User: The target is the damage-inducible protein DinB from Candidatus Sumerlaeota: MNDISPARFVLDFNTNALRTVRLVRTFTDADLDLRPGEGSMTTAEQFNHLCACHNFMRGVLEDESPTTELFHKSYDVSSVKAAIASLGGSIGQVQSAASRVTQGMWEEKISPFGLDWLMTRGQMAYLMIEHEVHHRGQLTVYARVAGHTPVNLYLPVDDTVLNI

The starting binder is a nanobody: EVQLQASGGGFVQPGGSLRLSCAASGAIGNVFLSGWFRQAPGKEREFVSAIFGFSAGLHYYADSVKGRFTISRDNSKNTVYLQMNSLRAEDTATYYCAWILEDTTGGLDLYWGQGTQVTVSS

Predicted complex (target, then binder):
């Protein structure tokens, strides 16, 4: 993990979160109940989980002791269009929280999950980007199981992927 | 329904070694974070070591154990280990494992194992 600033985090988060939305757009409403394997989440559950991960990222950026309760918030993922709107909202919350983080706050140790894991706010925030990429990778397989060919996620991306 | 079983504690002389194990069972989704804490009688619980489940083996140690303890994970067995070398009297404590796990619906929760006693004494 590199020593990186809140400003760089916003750039990295935006790129990765918008790539996630680009992938979500390849799904249809008929795909929402797909569960590719026993014990896996459905497509809809994955979408809700991504929004909840953004809520936890917001907590990391604003809070000294964000808890697992932030992962239990429910979002409207009843359609792909609704899920994109929910992602737009949760992305915006991370962006807003990150804009208020000073370099001093970035370097402070925090207690995620209510325990002292000896992690800084910045370390935890960046690990949450890696976690999003992990779930996005799972979702590329979901898309193929559902019969779609996902677009190249690494082509340039901007916030027009949020247009519904 | 998720259960964590910590084991491997015991009595050892200063300078000795022990390996603790913490095995998870039940409906395990993605492992977010696993770690070890310890509590000596009359003291507050303190952090020992942690390892992330989704990062490339990123791990952390309390300063008091760096260079002596090594955390590792065997994902095929859903088990986290703590190799404790060069043990000292101040390492005497009950050791607890803690896991942060995603469930099968995308919820994320904290689980604790039962403690395993480590006693370092002449």
């Amino acid at each position: 993990m590199n020593d990186i600033s809140p400003a760089r985090f916003v750039l990295d988060f935006n790129t990765n979160a918008l790539r996630t939305v680009r992938l979500v757009r390849t799904f249809t409403d008929a795909d929402l109940d797909l569960r590719p394997g026993e014990g896996s989440m459905t497509t809809a559950e994955q979408f809700n989980h991504l929004c909840a991960c953004h809520n936890f990222m917001r907590g990391v950026l604003e809070d000294e002791s964000p808890t697992t309760e932030l992962f239990h918030k429910s979002y409207d993922v009843s359609s792909v269009k609704a899920a994109i709107a929910s992602l737009g909202g949760s992305i915006g919350q991370v962006q807003s929280a990150a804009s208020r983080v000073t370099q001093g706050m970035w370097e402070e140790k925090i207690s995620p999950f209510g325990l002292d894991w000896l992690m800084t706010r910045g370390q935890m925030a960046y690990l949450m980007i890696e976690h999003e990429v992990h779930h996005r990778g799972q979702l590329t397989v979901y898309a193929r199981v559902a019969g779609h060919t996902p677009v190249n996620l690494y082509l340039p991306v901007d916030d027009t992927v949020l247009n519904i | 329904e998720v259960q964590l079983q910590a084991s491997g504690g015991g009595f050892v002389q200063p300078g000795g070694s022990l390996r603790l194990s913490c095995a998870a069972s039940g409906a395990i989704g993605n492992v977010f974070l696993s770690g070890w804490f310890r509590q000596a009688p009359g003291k507050e619980r303190e952090f020992v070591s942690a390892i992330f489940g989704f990062s490339a083996g990123l791990h952390y140690y309390a300063d008091s154990v760096k260079g002596r303890f090594t955390i590792s994970r065997d994902n095929s067995k859903n088990t986290v280990y703590l190799q404790m070398n060069s043990l000292r009297a101040e390492d005497t404590a009950t050791y607890y494992c803690a896991w942060i796990l995603e469930d099968t619906t995308g919820g994320l929760d904290l689980y604790w194992g039962q403690g395993t006693q480590v006693t370092v004494s002449s």

Where does it sit?

Expert: Its CDR1, CDR2 and framework cover a hydrophobic target loop containing Phe113, Leu115 and Trp117. CDR2 also meets a target helix at Leu127 and Glu130, while CDR3 reaches target His49, His72, His131 and His135. Numbering is sequential along each chain, with no antibody scheme. All structures and binding outcomes here are computed predictions, not measurements.

User: Do Phe54Ile, Ala56Arg, Ile100Trp and Leu110Arg together weaken or strengthen the modelled grip? Binder Phe54 rests on target Leu127, Glu130 and His131, Ala56 grazes Glu130, Ile100 meets Phe113, and Leu110 meets Leu115.

Expert: They greatly weaken the predicted grip. Ile54 keeps only target Leu127, and neither arginine makes a firm contact. Trp100 reaches target Leu115, but binder positions 110 and 112 lose it. Reduced hydrophobic packing is a plausible cause.

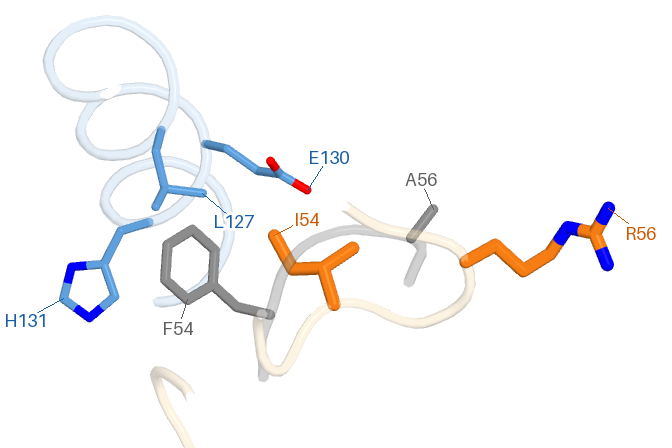
Phe54Ile and Ala56Arg near target Leu127, Glu130 and His131, with old side chains gray, new ones orange and target residues blue. The close-ups each come from a single predicted structure, whose polar contacts are dashed; the text follows the consensus of the predictions, so the two can differ.

User: How does Ile100Ser alone alter the interaction? This CDR3 isoleucine lies against target Phe113.

Expert: The predicted interaction is greatly diminished, and no reliable pose emerges. A small polar serine probably cannot cover the aromatic ring as isoleucine does.

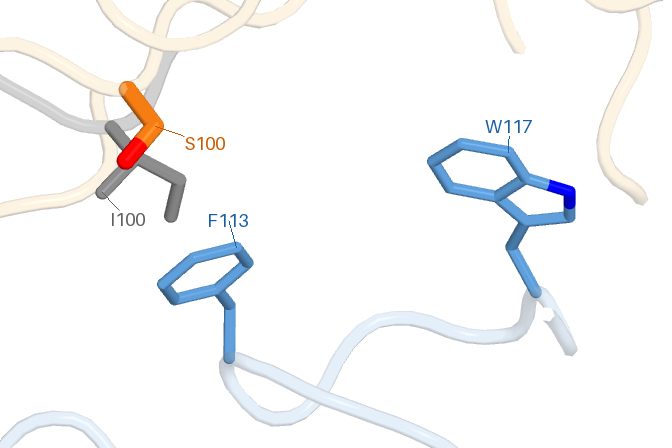
Ile100Ser with target Phe113 and Trp117.

User: Is the Phe54Ile, Ser55Arg and Thr104Ile variant expected to be a poorer binder than the start? Phe54 lies along the target helix, Ser55 hydrogen-bonds to target Glu130, and Thr104 touches target Gly39.

Expert: Yes, it is predicted to be far poorer. Ile104 still meets Gly39, but Ile54 only skims the helix, and Arg55 forms no lasting contact despite the nearby glutamate. The CDR2 losses seem the likeliest explanation.

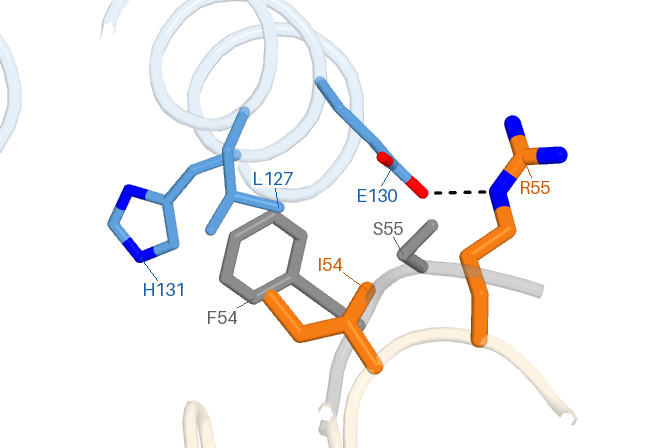
Phe54Ile and Ser55Arg beside target Leu127, Glu130 and His131.

User: Rank the Phe32Tyr, Leu33Lys, Ser55His and Gly106Asp variant against the start. In CDR1, Phe32 nestles among target Phe113, Met124, Met128 and His131, and Leu33 touches Trp117. Ser55 and the Gly106 backbone hydrogen-bond to target Glu130 and His49, respectively.

Expert: The start is predicted to bind far more strongly. The variant cannot be placed with confidence. Polar groups may suit the hydrophobic patch poorly, but no single change can be blamed.

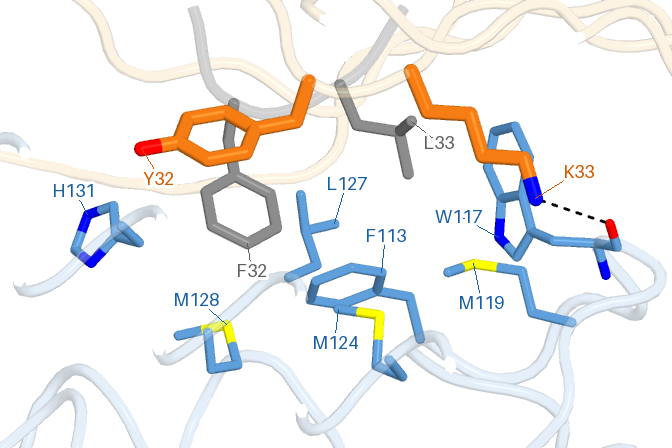
Phe32Tyr and Leu33Lys with target Phe113, Trp117 and Met128.

User: Evaluate Ile100Val, Gly106Phe and Asp109Tyr together: better, worse or equivalent? These CDR3 residues respectively touch target Phe113 and hydrogen-bond to His49 and His72.

Expert: A worse binder, by prediction. Val100 keeps Phe113, Phe106 lies against target Ser40, Met41 and Glu45, and Tyr109 leans on His72. Both hydrogen bonds disappear, and the added packing may not compensate.

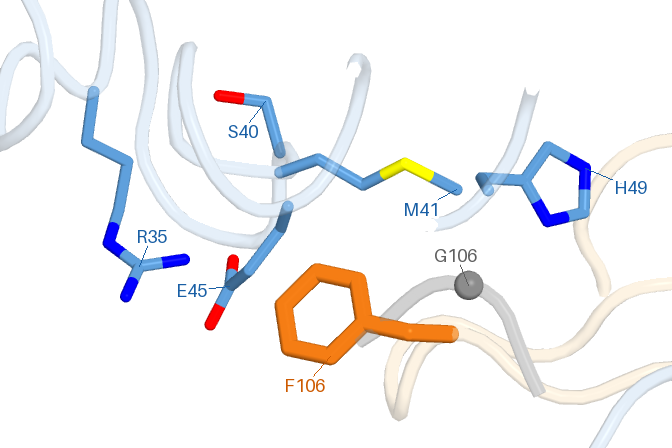
Gly106Phe near target Ser40, Met41, Glu45 and His49.

User: Do Phe32Arg, Thr105Ser, Gly107Pro and Leu110Tyr tighten or loosen the predicted grip? Phe32 occupies the hydrophobic patch, Thr105 grazes target Met41 and Glu45, Gly107 grazes His72, and Leu110 covers Leu115.

Expert: The modelled grip is much looser, with no dependable pose. Burying arginine or constraining CDR3 with proline could each be costly.

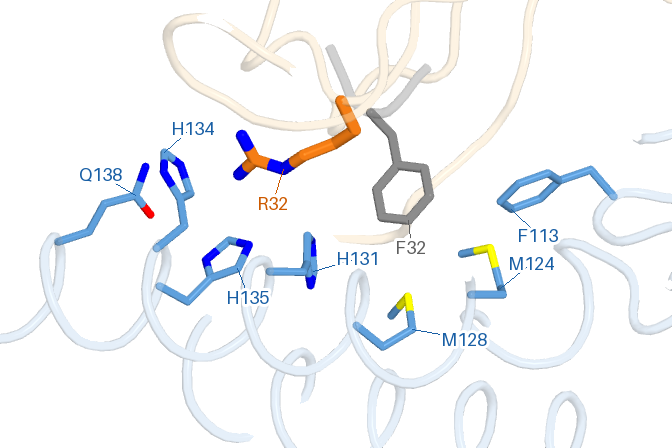
Phe32Arg with target Phe113, Met124, Met128 and His131.

User: How do Phe52Tyr, Phe54Ile, Leu58Lys and Leu110Arg affect the interaction? The three CDR2 residues share target Leu127, Phe52 also meets Met119, and Leu110 touches Leu115.

Expert: The computed interaction is sharply diminished. Arg110 hydrogen-bonds to the backbone of target Phe113 and Gly114, but all three CDR2 positions leave Leu127. Losing that packing probably outweighs the gains, even though binder Phe32 now reaches Leu127.

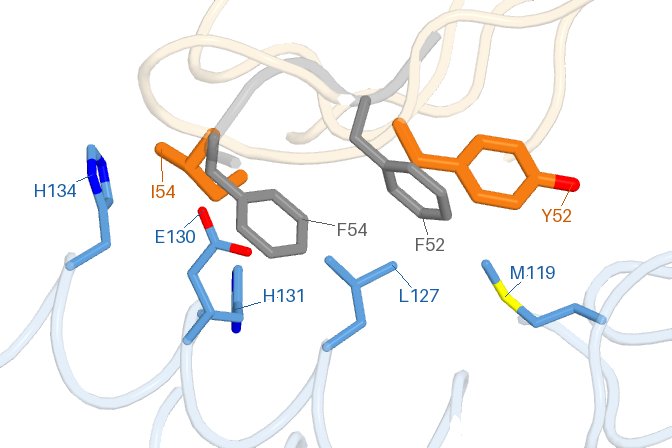
Phe54Ile and Phe52Tyr near target Met119, Leu127 and His131.

User: Is the Leu33Ile, Phe52Trp and Leu110Val variant modelled as a poorer binder? Leu33 contacts target Trp117, Phe52 contacts Met119 and Leu127, and Leu110 contacts Leu115.

Expert: No, it is predicted to be about equivalent, so the start remains the best design so far. Ile33 keeps Trp117, Trp52 meets target Met119 and Gln123, and Val110 shifts to target Phe113. Staying hydrophobic may make these exchanges tolerable.

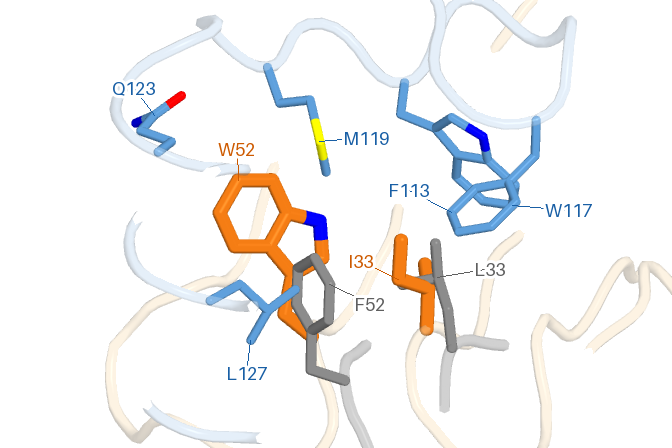
Phe52Trp and Leu33Ile beside target Trp117, Met119 and Gln123.

User: Which is predicted to bind more strongly, Leu108Ile or the start? In CDR3, Leu108 touches target Thr68, Phe71 and Phe113, and its backbone hydrogen-bonds to His72.

Expert: The start has the stronger computed binding. Ile108 keeps Phe71 and gains target His49 but loses the other partners, and binder Ser55 loses its bond to target Glu130. Branching nearer the backbone seems to fit this spot less well.

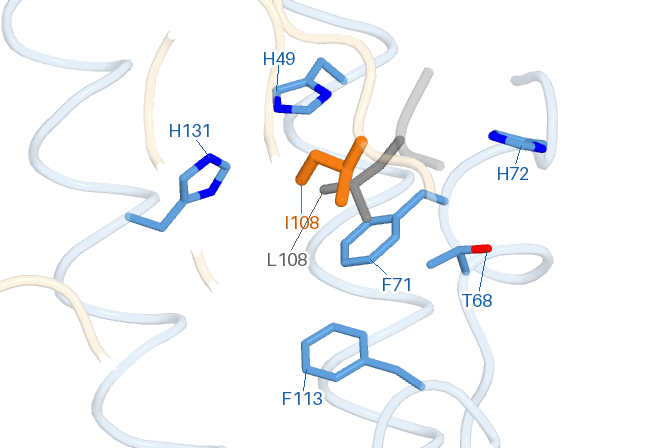
Leu108Ile among target His49, Thr68, Phe71, His72 and Phe113.

User: Evaluate Ala56Pro. This CDR2 alanine only brushes target Glu130.

Expert: A better predicted binder, and the change is carried forward. Pro56 has no stable target contact, but framework Arg45 gains a salt bridge to target Asp116, and binder Phe47 forms a backbone hydrogen bond with that same residue. Binder Tyr60 leaves target Met119. Proline may stiffen CDR2 and adjust how the nanobody sits.

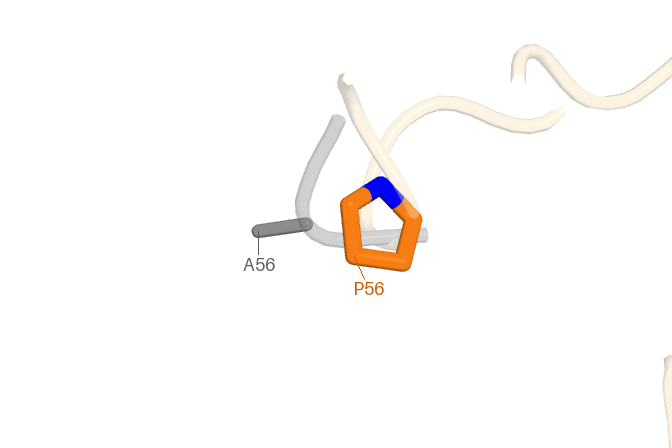
Ala56Pro, with the old binder laid onto the new pose and no target residue close enough to draw.

User: On that background, do Ser55Asn, Thr104Gly, Gly107Lys and Leu110Ser weaken or strengthen the computed grip? Ser55 bonds to target Glu130 and Leu110 covers Leu115, while Thr104 and Gly107 skim the target around Gly39 and His72.

Expert: They weaken the predicted grip severely. Asn55 loses the hydrogen bond, Ser110 leaves Leu115, and Gly104 and Lys107 make only glancing contacts. Both links to target Asp116 also vanish, so the cost is probably shared.

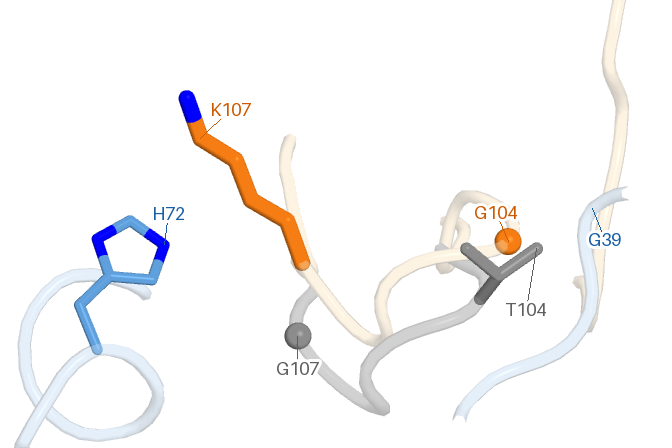
Thr104Gly and Gly107Lys near target Gly39 and His72, with the old binder laid onto the new pose.

User: State how Asp109Asn alters the interaction. The aspartate hydrogen-bonds to target His72.

Expert: The modelled interaction is diminished. Asn109 keeps that bond, so the local contacts do not explain the result. Elsewhere, binder Arg45 loses its salt bridge to target Asp116, which may contribute.

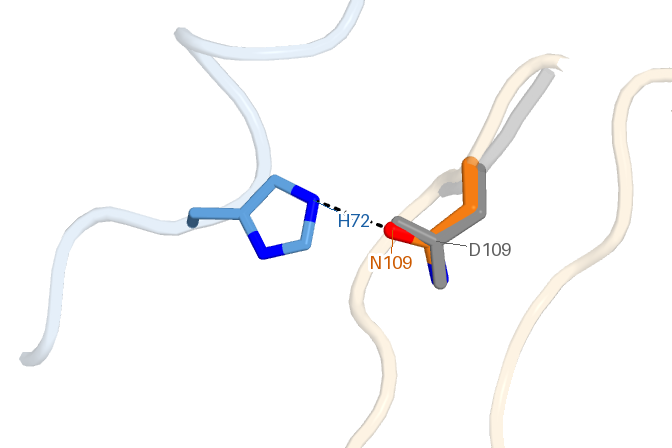
Asp109Asn beside target His72.

User: Is the Asp103Gly, Gly107Lys and Asp109Tyr variant poorer than the best design so far? Asp103 grazes target Met41 and His72, Gly107 grazes Phe71 and His72, and Asp109 bonds to His72.

Expert: No, it is predicted to bind better, and all three changes are kept. Lys107 and Tyr109 both press against His72, Gly103 brushes target Gly39, and binder Phe32 gains target Phe71. Packing around the histidine may replace the hydrogen bond. Lys107 and Tyr109 each appear in an earlier losing variant, so the accompanying changes seem to matter.

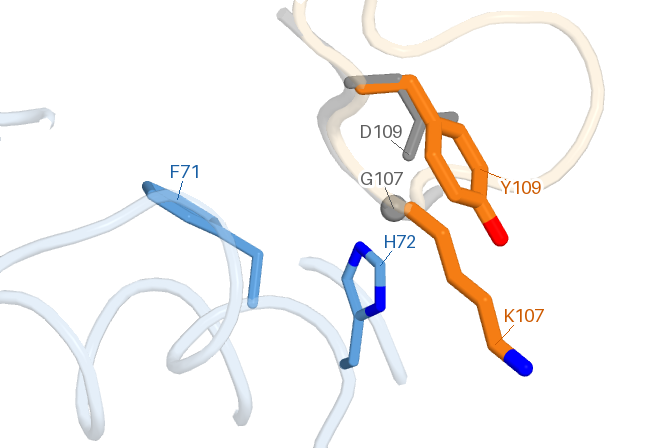
Gly107Lys and Asp109Tyr beside target Phe71 and His72.

User: Rank the Phe32Leu, Phe54Tyr and Leu108Ile variant against that design. Phe32 touches target Phe71, Phe113, Met128 and His131, Phe54 spans the helix from Leu127 to His134, and Leu108 contacts Thr68, Phe71 and His72.

Expert: The best design so far is expected to bind far more strongly. Leu32 retains only His131, Tyr54 hydrogen-bonds to His131 but leaves Leu127, and Ile108 loses Thr68. Leucine is probably too small to fill the space at position 32, though its effect is not isolated.

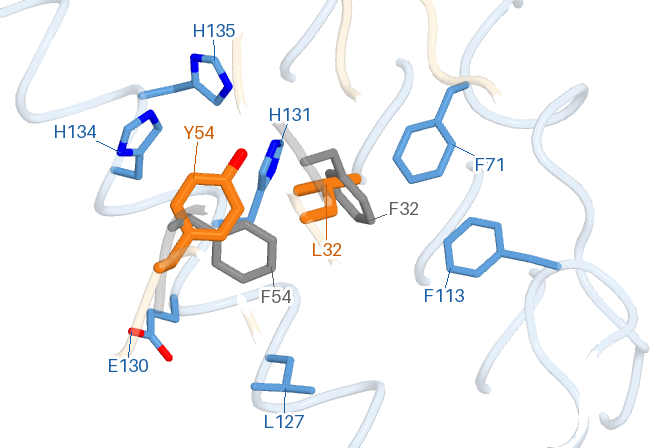
Phe54Tyr and Phe32Leu with target Phe71, Phe113, Leu127 and His131.

User: Evaluate Asn30Ser, Ser34Thr, Gly53Asp and Thr104Ser together. Asn30 in CDR1 hydrogen-bonds to target Gln138, Thr104 touches target Gly39, and the other two have no regular partner.

Expert: A better binder in the prediction, and all four changes carry forward. Ser104 keeps Gly39 and adds a backbone hydrogen bond to target Arg35, while framework Phe37 gains target Asp116. Ser30, Thr34 and Asp53 make no lasting target contact. The new bond may help, as may subtle shifts in loop shape.

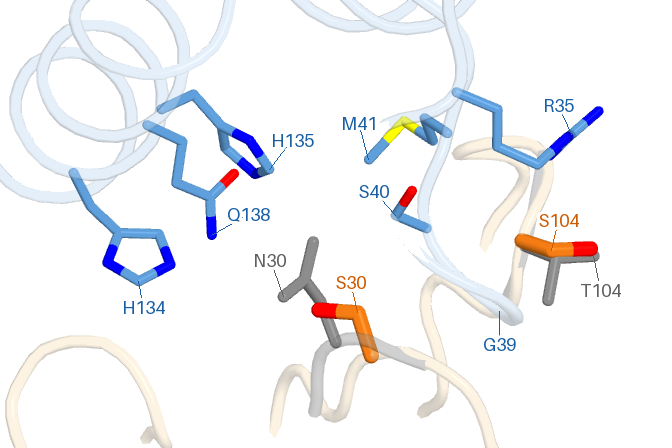
Thr104Ser and Asn30Ser with target Arg35, Gly39 and Gln138.

User: Do Phe52Leu, Ser55Ala, Gly103Pro and Tyr109Phe strengthen or weaken the predicted grip? Phe52 now touches target Phe113, Trp117, Met119, Met124 and Leu127. Ser55 bonds to target Glu130, Gly103 skims Gly39, and Tyr109 rests on His72.

Expert: They weaken the computed grip. Leu52 holds only Trp117 and Leu127, and Ala55 lacks the hydrogen-bonding hydroxyl. Phe109 keeps His72 and Pro103 grazes target Met41, so CDR2 looks the likelier source of the loss.

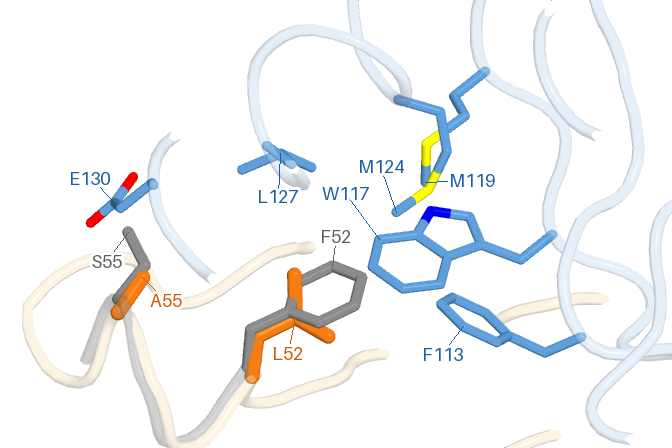
Phe52Leu and Ser55Ala near target Trp117, Met119, Leu127 and Glu130.

User: How do Phe52Met, Ile100Leu and Ser104Gly alter the interaction? Phe52 bridges the target's hydrophobic loop and helix, Ile100 touches target Thr68 and Phe113, and Ser104 contacts Arg35 and Gly39.

Expert: The predicted interaction is diminished. Leu100 keeps both partners, but Met52 reaches only target Trp117 and Leu127, and Gly104 loses the bond to Arg35. A flexible chain may cover this patch less well than a ring, and glycine may loosen CDR3.

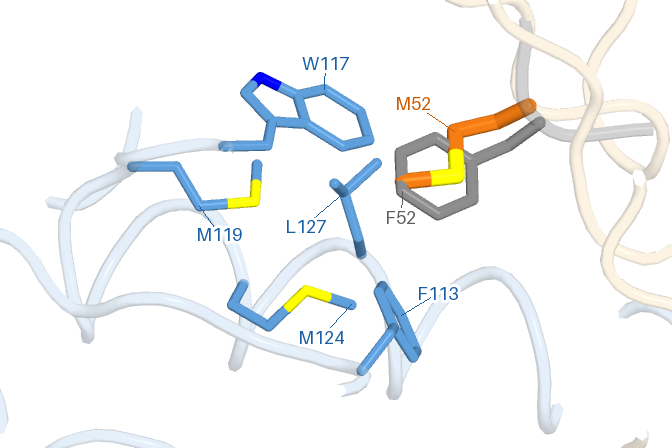
Phe52Met among target Phe113, Trp117, Met119, Met124 and Leu127.

User: Is the Leu33Ile, Phe52Leu, Glu102Arg and Lys107Met variant expected to be a poorer binder? Leu33 and Phe52 share target Trp117, Glu102 hydrogen-bonds to target His49, His131 and His135, and Lys107 lies against His72.

Expert: Yes, far poorer by prediction. Arg102 loses those hydrogen bonds, Leu52 again covers less, Ile33 moves to target Phe113, and Met107 keeps His72. The histidine cluster probably prefers a carboxylate to a long, positively charged side chain, although the other changes may contribute.

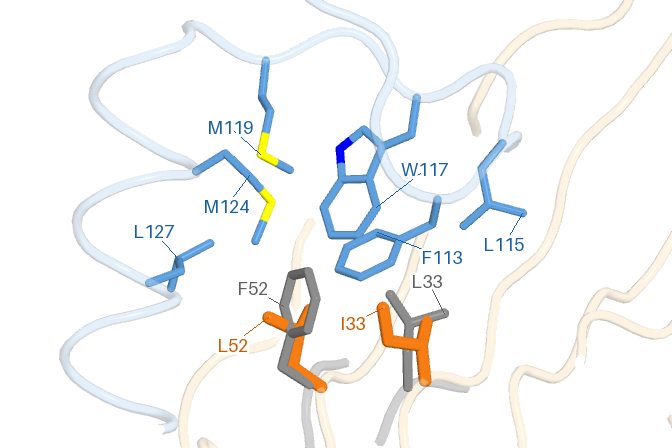
Phe52Leu and Leu33Ile with target Phe113, Trp117 and Leu127.

User: Which design is best overall?

Expert: The one carrying Asn30Ser, Ser34Thr, Gly53Asp, Ala56Pro, Asp103Gly, Thr104Ser, Gly107Lys and Asp109Tyr. It is predicted to bind far better than the start, with a confidently modelled interface.

Its sequence is: EVQLQASGGGFVQPGGSLRLSCAASGAIGSVFLTGWFRQAPGKEREFVSAIFDFSPGLHYYADSVKGRFTISRDNSKNTVYLQMNSLRAEDTATYYCAWILEGSTGKLYLYWGQGTQVTVSS

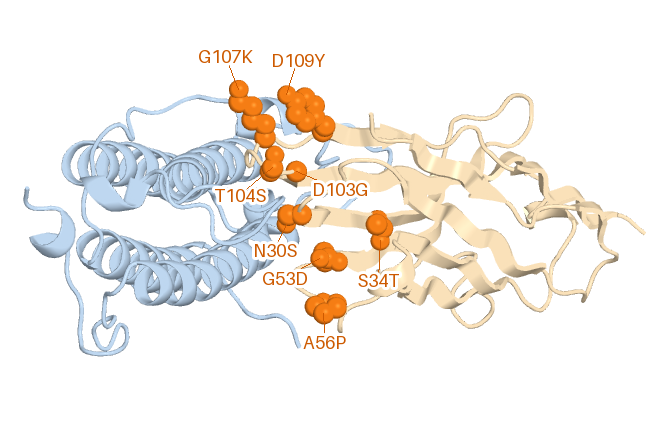
The whole final complex, with the target pale blue, the binder pale orange and side chains that differ from the start as orange spheres.

User: What does this target want from a binder?

Expert: The predictions favor a preserved hydrophobic core, with binder Phe32, Phe52 and Phe54 covering the target from Phe113 to the helix around Leu127 and His131. They also favor aliphatic side chains at binder positions 33, 100 and 110 against the target's hydrophobic loop, and leucine over isoleucine at 108.

Around that core, the favored design hydrogen-bonds through Glu102 to the target's histidine cluster, Ser55 to target Glu130, and Ser104 and Gly106 to target Arg35 and His49. It packs Lys107 and Tyr109 against target His72. Its predicted gains come from changes outside the core, and only proline at 56 is shown to help on its own.

The predictions argue against shrinking the core phenylalanines, placing charged or small polar residues against the hydrophobic patch, or reversing the charge at binder position 102, though most of that evidence comes from combined changes.